Editing an antibody Fv against a Pasteurellaceae helix-turn-helix domain

The starting design is an antibody Fv with no well-defined position on its target, a helix-turn-helix domain from Pasteurellaceae. All structures and outcomes here are predictions, untested by experiment.

Target: MRISDRLKQILGVKGMSIKEFSELTGISYRSAMNYLNERRYPNVEGLVKIHKALGIGITWLLTGKGVMFQSTM

Starting design: VH: EVQLQQSGAELVRPGASVKLSCTASGFTVTEAAMHWVKQRPEQGLEWIGRILFRNGNTRYAPKFQDKATITADTSSNTAYLQLSSLTSEDTAVYYCTRADHRSGLGLDYWGQGTTLTVSS VL: DIQMTQTTSSLSASLGDRVTISCRASQDIGIALNWYQQKPDGTVKLLIYYASNLASGVPSRFSGSGSGTDYSLTISNLEQEDIATYFCQQDLDYPLTFGGGTKVEIK

Structure prediction before any mutation:
Amino acid sequence: MRISDRLKQILGVKGMSIKEFSELTGISYRSAMNYLNERRYPNVEGLVKIHKALGIGITWLLTGKGVMFQSTM
Amino acid sequence: EVQLQQSGAELVRPGASVKLSCTASGFTVTEAAMHWVKQRPEQGLEWIGRILFRNGNTRYAPKFQDKATITADTSSNTAYLQLSSLTSEDTAVYYCTRADHRSGLGLDYWGQGTTLTVSS
Amino acid sequence: DIQMTQTTSSLSASLGDRVTISCRASQDIGIALNWYQQKPDGTVKLLIYYASNLASGVPSRFSGSGSGTDYSLTISNLEQEDIATYFCQQDLDYPLTFGGGTKVEIK
Repeated sequence: MRISDRLKQILGVKGMSIKEFSELTGISYRSAMNYLNERRYPNVEGLVKIHKALGIGITWLLTGKGVMFQSTM
Repeated sequence: EVQLQQSGAELVRPGASVKLSCTASGFTVTEAAMHWVKQRPEQGLEWIGRILFRNGNTRYAPKFQDKATITADTSSNTAYLQLSSLTSEDTAVYYCTRADHRSGLGLDYWGQGTTLTVSS
Repeated sequence: DIQMTQTTSSLSASLGDRVTISCRASQDIGIALNWYQQKPDGTVKLLIYYASNLASGVPSRFSGSGSGTDYSLTISNLEQEDIATYFCQQDLDYPLTFGGGTKVEIK
């Protein structure tokens, strides 16, 4: 399972449009679409934005290991 | 294999209510959303709303907010669409459809459709 | 709401033809565009997601292209089983909205 697959899973689980994802995370539309279509991988800044906005475990997002949702402190 | 089995055709009178069902199998429903779509020949396909099996959270298209109520029973893998104050405008085929988590909001599996006829 | 427009409501083509179906969005939706096939018996299936990705089990003669506001579905070699109505749909924002459909018939 790739990072893009786990990002799509987040959208599905949360019932979230690409627009809502972009707005909540602060990631631009173009970057979000590129991540979802596997044209680009999220950089560190993008990963932090996803983690802070949605509570997603960074280790889970990157590797599939660990928990999908974790504390954002 | 993924399957969405919808309830049978309904013939109802104006002003009544109806509750349509859609039973899912072949996937983990708590990781998916169930969507409802209305089809009339002249209006094409109209998205009504969706429910998340995980927590019962719903979203509706504005035009259906006072017409439709979507519910789900996770223990029976079943989603429901209730339509109230029926008029001839509600005569249509109603589909349930699943959002594929890999394609975002792509609607990858569709039920067979339920025909609703509202006649005076 | 994002309006999706398919100006061609029906088209006729011969078996083996290359068929192109157009769809236009009322605003930039990027790659947030899906295509569906509805057979005459009412059966609906996803063909293309994110503008150009072929859904599982869909023949390679189907392809999608476009971005921004203008999108196309192409059938490279029309077959009898491809006789259906084709709908575009945006999934950028709620409410999800569909084009009016394009019916493909045999000449």

Binder residues carry H: for the heavy chain or L: for the light, numbered sequentially along each; unprefixed residues are the target's.

The first trial puts phenylalanine in place of L:Leu92, in CDR-L3. It ranks far higher and becomes the current lead. The Fv now settles into place, with L:Phe92 making backbone-to-backbone hydrogen bonds to Ile18 and Lys19 and packing against both and Tyr29. The broad ring probably seats the loop so that the backbones can pair.

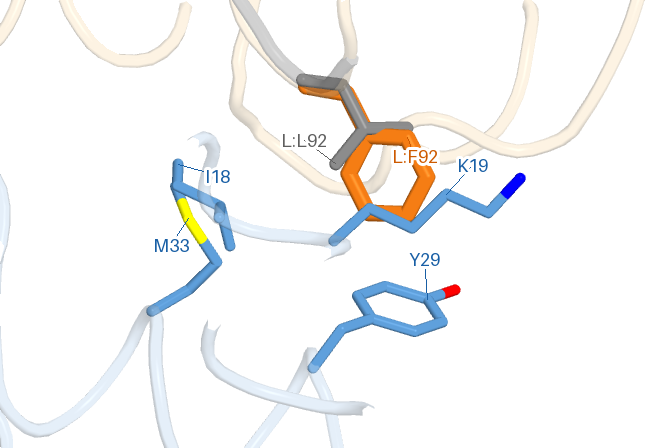
Phenylalanine in place of L:Leu92 beside Ile18, Lys19, Tyr29 and Met33, with the old side chain gray, the new orange and target residues blue. Each close-up shows one of several predicted models, with close polar atoms joined by dashes; some don't hold up in repeat predictions, and the text doesn't count them.

Next come valine in place of H:His101, in CDR-H3, and leucine in place of L:Phe92. The pair ranks far lower, and the placement becomes uncertain. The histidine lay against Gly12, but undoing the first edit could explain the loss by itself.

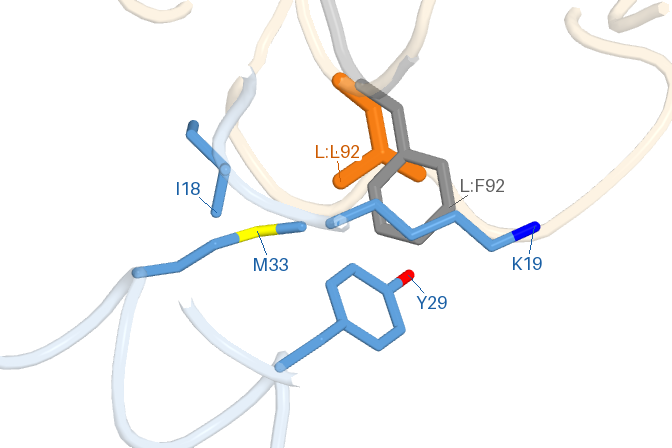
Leucine in place of L:Phe92, with Ile18, Lys19, Tyr29 and Met33.

With arginine in place of H:Ser103, in CDR-H3, and tyrosine in place of L:Phe92, the ranking hardly moves, and the current lead stays. The tyrosine reproduces the phenylalanine's contacts, suggesting that either ring serves. Position H:103 goes from grazing Lys8 to a backbone hydrogen bond with it, to no evident benefit.

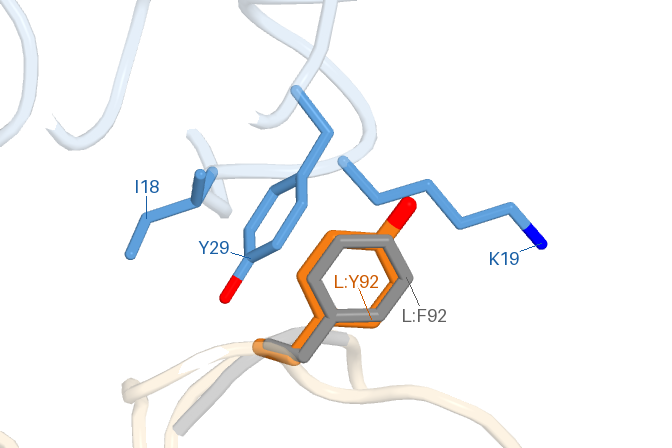
Tyrosine in place of L:Phe92, with Ile18, Lys19 and Tyr29.

Leucine in place of L:Asp28, in CDR-L1, together with methionine in place of L:Tyr94, in CDR-L3, is predicted to bind far worse. The aspartate hydrogen-bonded to Tyr29, while the tyrosine hydrogen-bonded to the Gly15 backbone and rested on Ser17. No reliable pose remains, and either edit could be responsible.

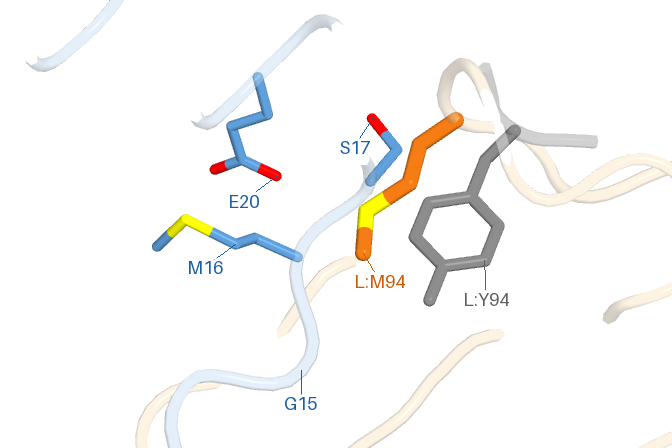
Methionine in place of L:Tyr94, with Gly15, Met16, Ser17 and Glu20.

Glycine in place of L:Asp93, in CDR-L3, is predicted to destabilize the complex greatly. The aspartate hydrogen-bonded to Ser17 and lay along Lys19 in a salt bridge, which apparently outweighs having the like charge of Glu20 nearby. Glycine offers no side chain for either partner, and the Fv no longer docks convincingly.

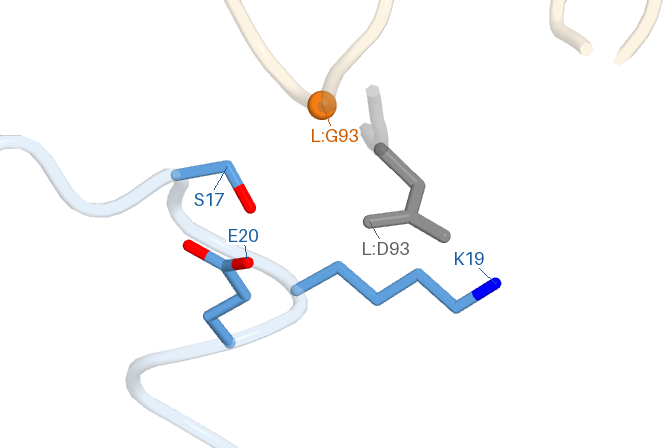
Glycine in place of L:Asp93, with Ser17, Lys19 and Glu20.

Isoleucine in place of L:Phe92 ranks far lower. Like leucine, it gives no settled pose. Hydrophobicity alone seems insufficient here: the surface formed by Ile18, Lys19 and Tyr29 appears to need a flat aromatic ring.

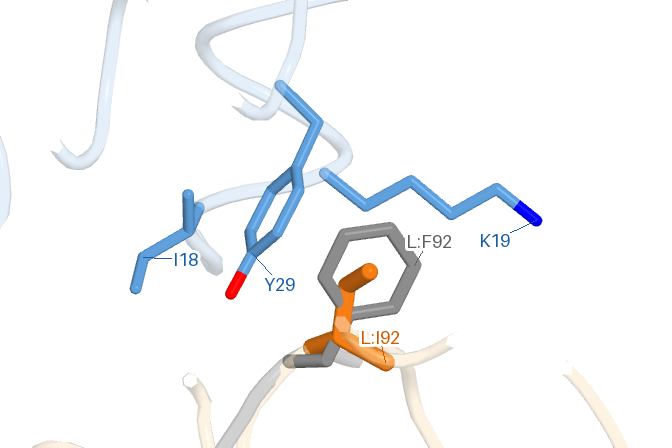
Isoleucine in place of L:Phe92, with Ile18, Lys19 and Tyr29.

With arginine in place of L:Asp28, the design is predicted to bind far worse. The aspartate's hydrogen bond to Tyr29 goes, along with any dependable placement. A long, positive side chain may be unwelcome on a helix that also carries Arg30.

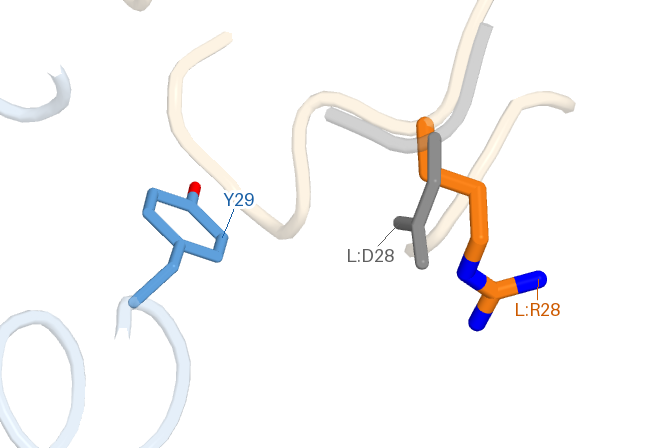
Arginine in place of L:Asp28, with Tyr29.

Glutamine in place of H:His101 comes with tyrosine in place of L:Asn53, in CDR-L2. Together they rank far lower. The histidine's packing on Gly12 and the asparagine's hydrogen bond to Asn37 give way to an ill-defined complex, and the two effects cannot be separated.

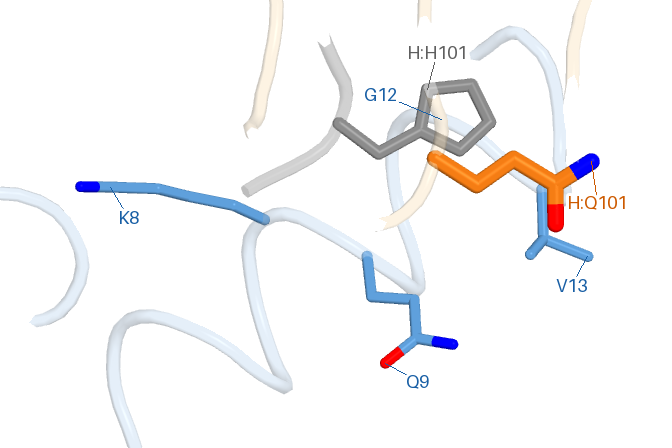
Glutamine in place of H:His101, with Lys8, Gln9, Gly12 and Val13.

Tyrosine in place of L:Asp28 and glutamate in place of L:Asp91, in CDR-L3, are predicted to stabilize the complex, and both pass into the current lead. The tyrosine packs against Tyr29, where the aspartate made a hydrogen bond; the glutamate only brushes Ile18, as its predecessor did. Contact between aromatic rings is a plausible gain, though neither edit is tested alone.

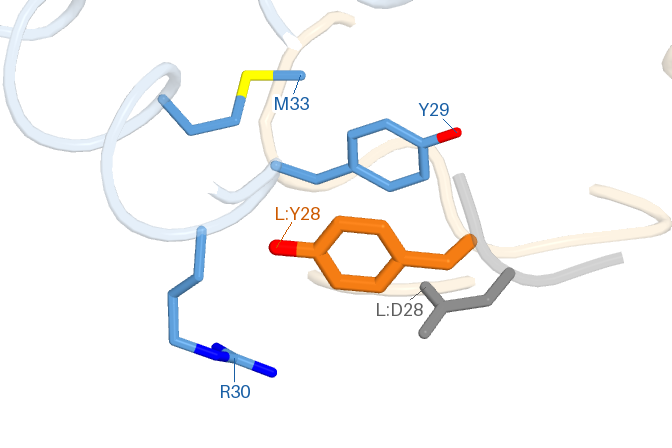
Tyrosine in place of L:Asp28, with Tyr29, Arg30 and Met33.

Phenylalanine in place of L:Ile31, in CDR-L1, is predicted to bind better and is carried forward. It keeps the isoleucine's packing on Met33 and Asn37 and reaches on to Arg39. L:Tyr28 also gains contact with Arg30 and Met33, so the larger side chain seems to improve the fit of the loop along this helix.

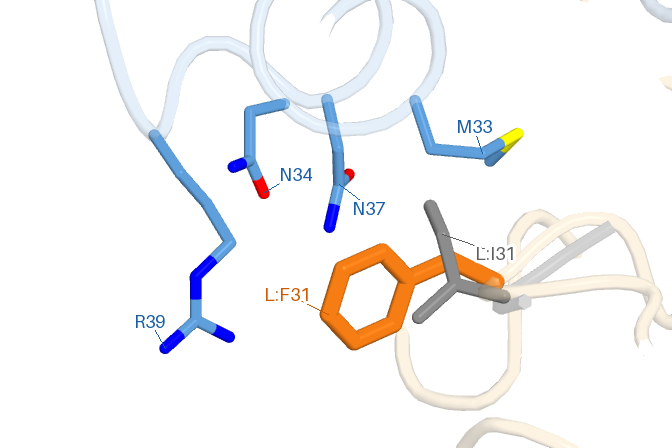
Phenylalanine in place of L:Ile31, with Met33, Asn34, Asn37 and Arg39.

Leucine in place of L:Asp93 ranks far lower, leaving the Fv without a clear position. Leucine has roughly aspartate's shape but cannot hydrogen-bond to Ser17 or pair with the charge of Lys19. Taken with the glycine result, this points to the carboxylate as what matters.

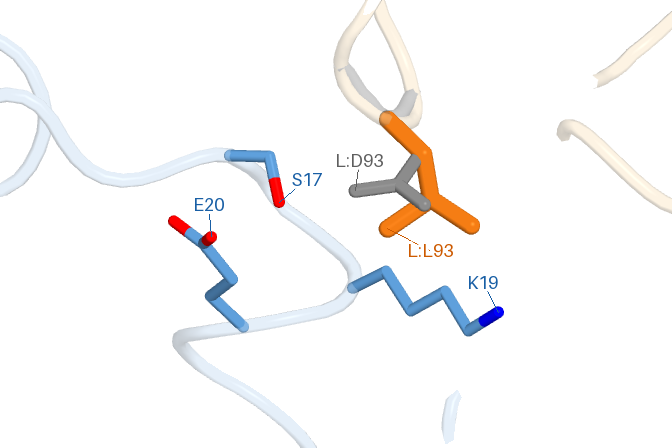
Leucine in place of L:Asp93, laid onto the earlier design's pose, with Ser17, Lys19 and Glu20.

Arginine in place of H:Ser103, now by itself, leaves the ranking essentially unchanged and is not kept. The serine has no lasting target contact in the current lead, and the arginine merely skims Lys8, while H:His101 loses its packing on Val13. This side chain looks peripheral.

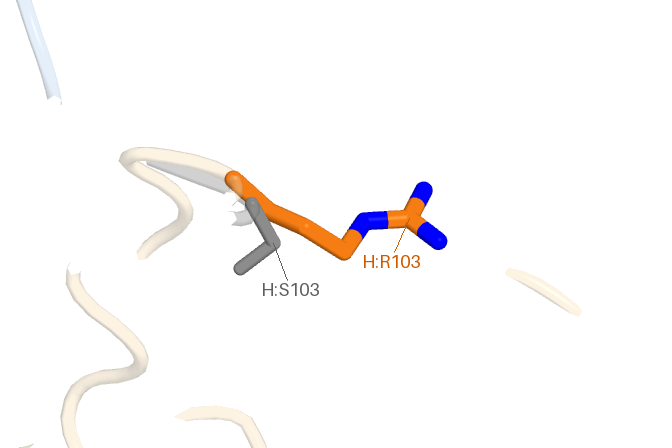
Arginine in place of H:Ser103, with no target residue near enough to draw.

Tyrosine in place of H:Arg59, in CDR-H2, is predicted to destabilize the complex severely. The salt bridge to Glu20 disappears, and the tyrosine finds no steady partner. L:Tyr28 also comes off Arg30 and L:Tyr94 off Ser17, while L:Asp93 is no longer near Glu20. The charge pair probably helps hold the wider interface in register.

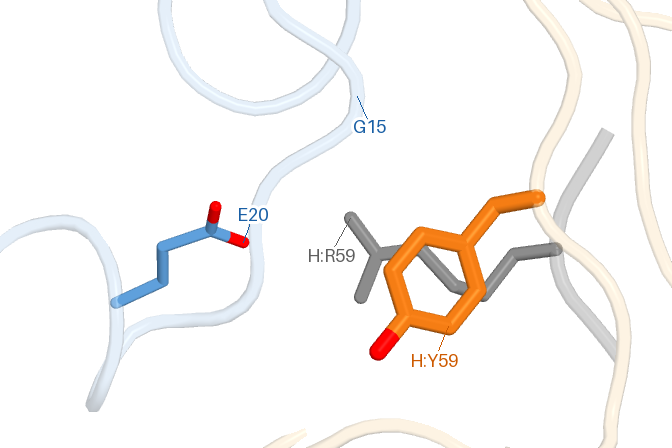
Tyrosine in place of H:Arg59, with Gly15 and Glu20.

With aspartate in place of L:Gln27, in CDR-L1, and serine in place of L:Tyr94, the design ranks far lower. Position L:27 makes no steady contact before or after, whereas the serine loses the tyrosine's hold on Gly15 and Ser17. The Fv shifts, and H:His101 leaves Val13. The missing ring is the likelier cause, though the added charge could contribute.

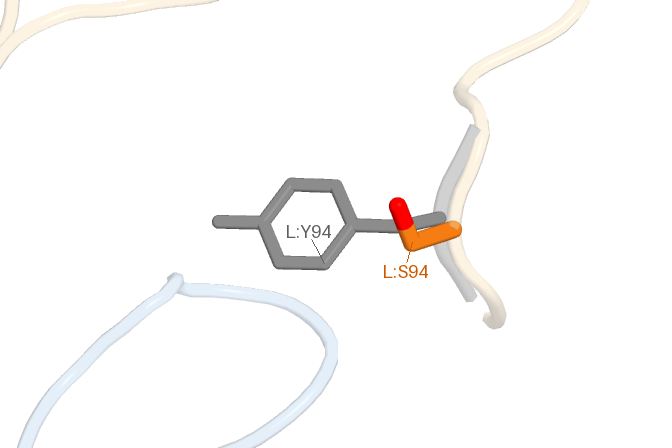
Serine in place of L:Tyr94, with the old binder laid onto the new pose and no target residue near enough to draw.

Phenylalanine in place of H:Leu52, in CDR-H2, plus methionine in place of L:Phe31 is predicted to bind far worse, and the pose becomes indeterminate. The leucine sat against Gly15, where a ring might be too bulky, and the phenylalanine spanned Met33, Asn37 and Arg39. Either change could account for the result.

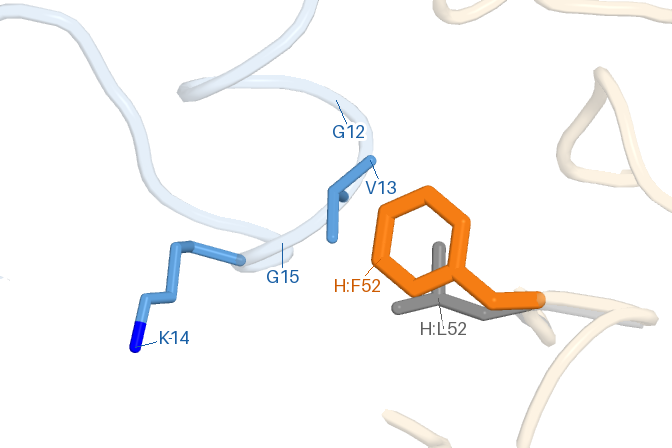
Phenylalanine in place of H:Leu52, with Gly12, Val13, Lys14 and Gly15.

The next trial combines serine in place of H:Ala32 (CDR-H1), arginine in place of H:Ser103, leucine in place of H:Gly106 (CDR-H3) and serine in place of L:Ala51 (CDR-L2). It ranks higher, and all four enter the current lead. Their own contacts do not explain this: the arginine grazes Lys8, and the others remain without steady partners. However, H:Arg102 now packs against Met1 and Gln9, and L:Tyr94 against Gly15, suggesting an indirect adjustment of the loops. No single edit can be credited, and the arginine alone made little difference.

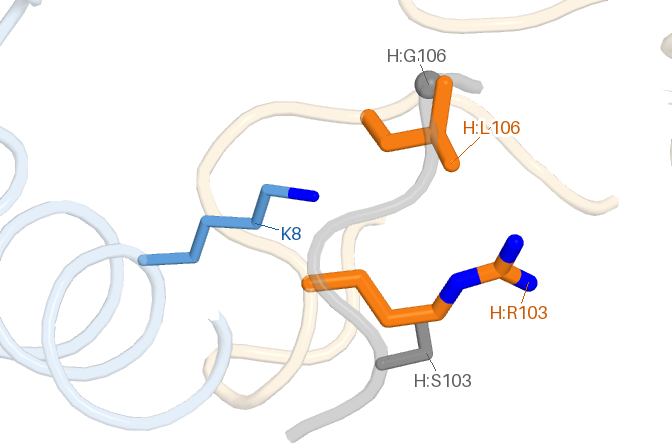
Arginine in place of H:Ser103 and leucine in place of H:Gly106, with Lys8.

Phenylalanine in place of L:Tyr94 ranks about level, so the tyrosine stays. The ring still packs on Met16 and Ser17 but loses its contact with Gly15, including the hydrogen bond to that backbone, which H:Arg59 now makes instead. The hydroxyl appears dispensable, perhaps because of this compensation.

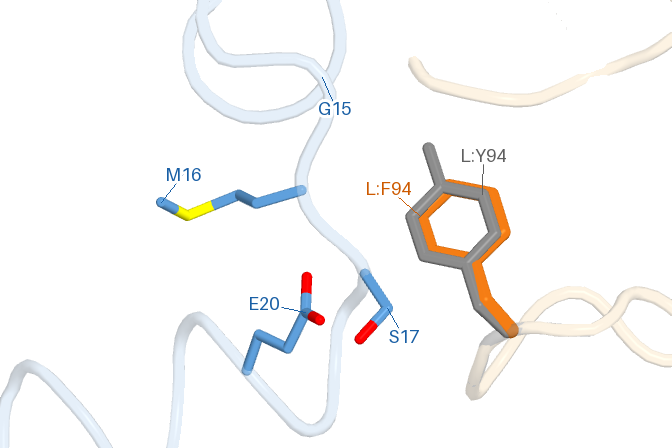
Phenylalanine in place of L:Tyr94, with Gly15, Met16, Ser17 and Glu20.

The best design overall is the one from the four-edit trial, which ranks far above the start and has a confidently predicted interface. It carries H:Ser32, H:Arg103, H:Leu106, L:Tyr28, L:Phe31, L:Ser51, L:Glu91 and L:Phe92.

Final design: VH: EVQLQQSGAELVRPGASVKLSCTASGFTVTESAMHWVKQRPEQGLEWIGRILFRNGNTRYAPKFQDKATITADTSSNTAYLQLSSLTSEDTAVYYCTRADHRRGLLLDYWGQGTTLTVSS VL: DIQMTQTTSSLSASLGDRVTISCRASQYIGFALNWYQQKPDGTVKLLIYYSSNLASGVPSRFSGSGSGTDYSLTISNLEQEDIATYFCQQEFDYPLTFGGGTKVEIK

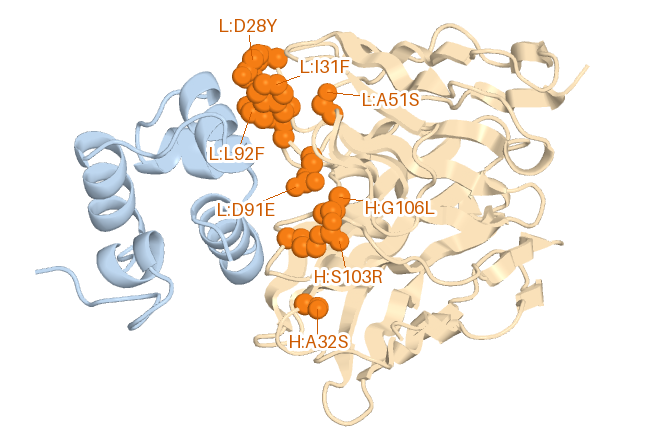
The final complex, with the target pale blue, the binder pale orange and side chains that differ from the start as orange spheres.

Against this target, the predictions favor aromatic packing flanked by specific charge pairs. CDR-L3 is central, with phenylalanine or tyrosine at L:92 against Ile18, Lys19 and Tyr29, aspartate at L:93 for Ser17 and Lys19, and a ring at L:94 over Met16 and Ser17. Phenylalanine at L:31, and probably tyrosine at L:28, suit the surface from Tyr29 to Arg39, while arginine at H:59 answers Glu20. The modelled interface also uses L:Tyr50 against Lys8, Met33, Leu36 and Asn37, H:Arg50 and H:Leu52 at Gly15, H:His101 at Gly12 and Val13, and the H:Gly104 backbone at Lys8, though none of these is tested in isolation.

The predictions disfavor branched aliphatic side chains at L:92, arginine at L:28, and removing the charge at L:93 or H:59. Non-aromatic residues at L:94 and replacements for H:His101 also fare poorly, but only ever in company with other edits, so those warnings are less certain.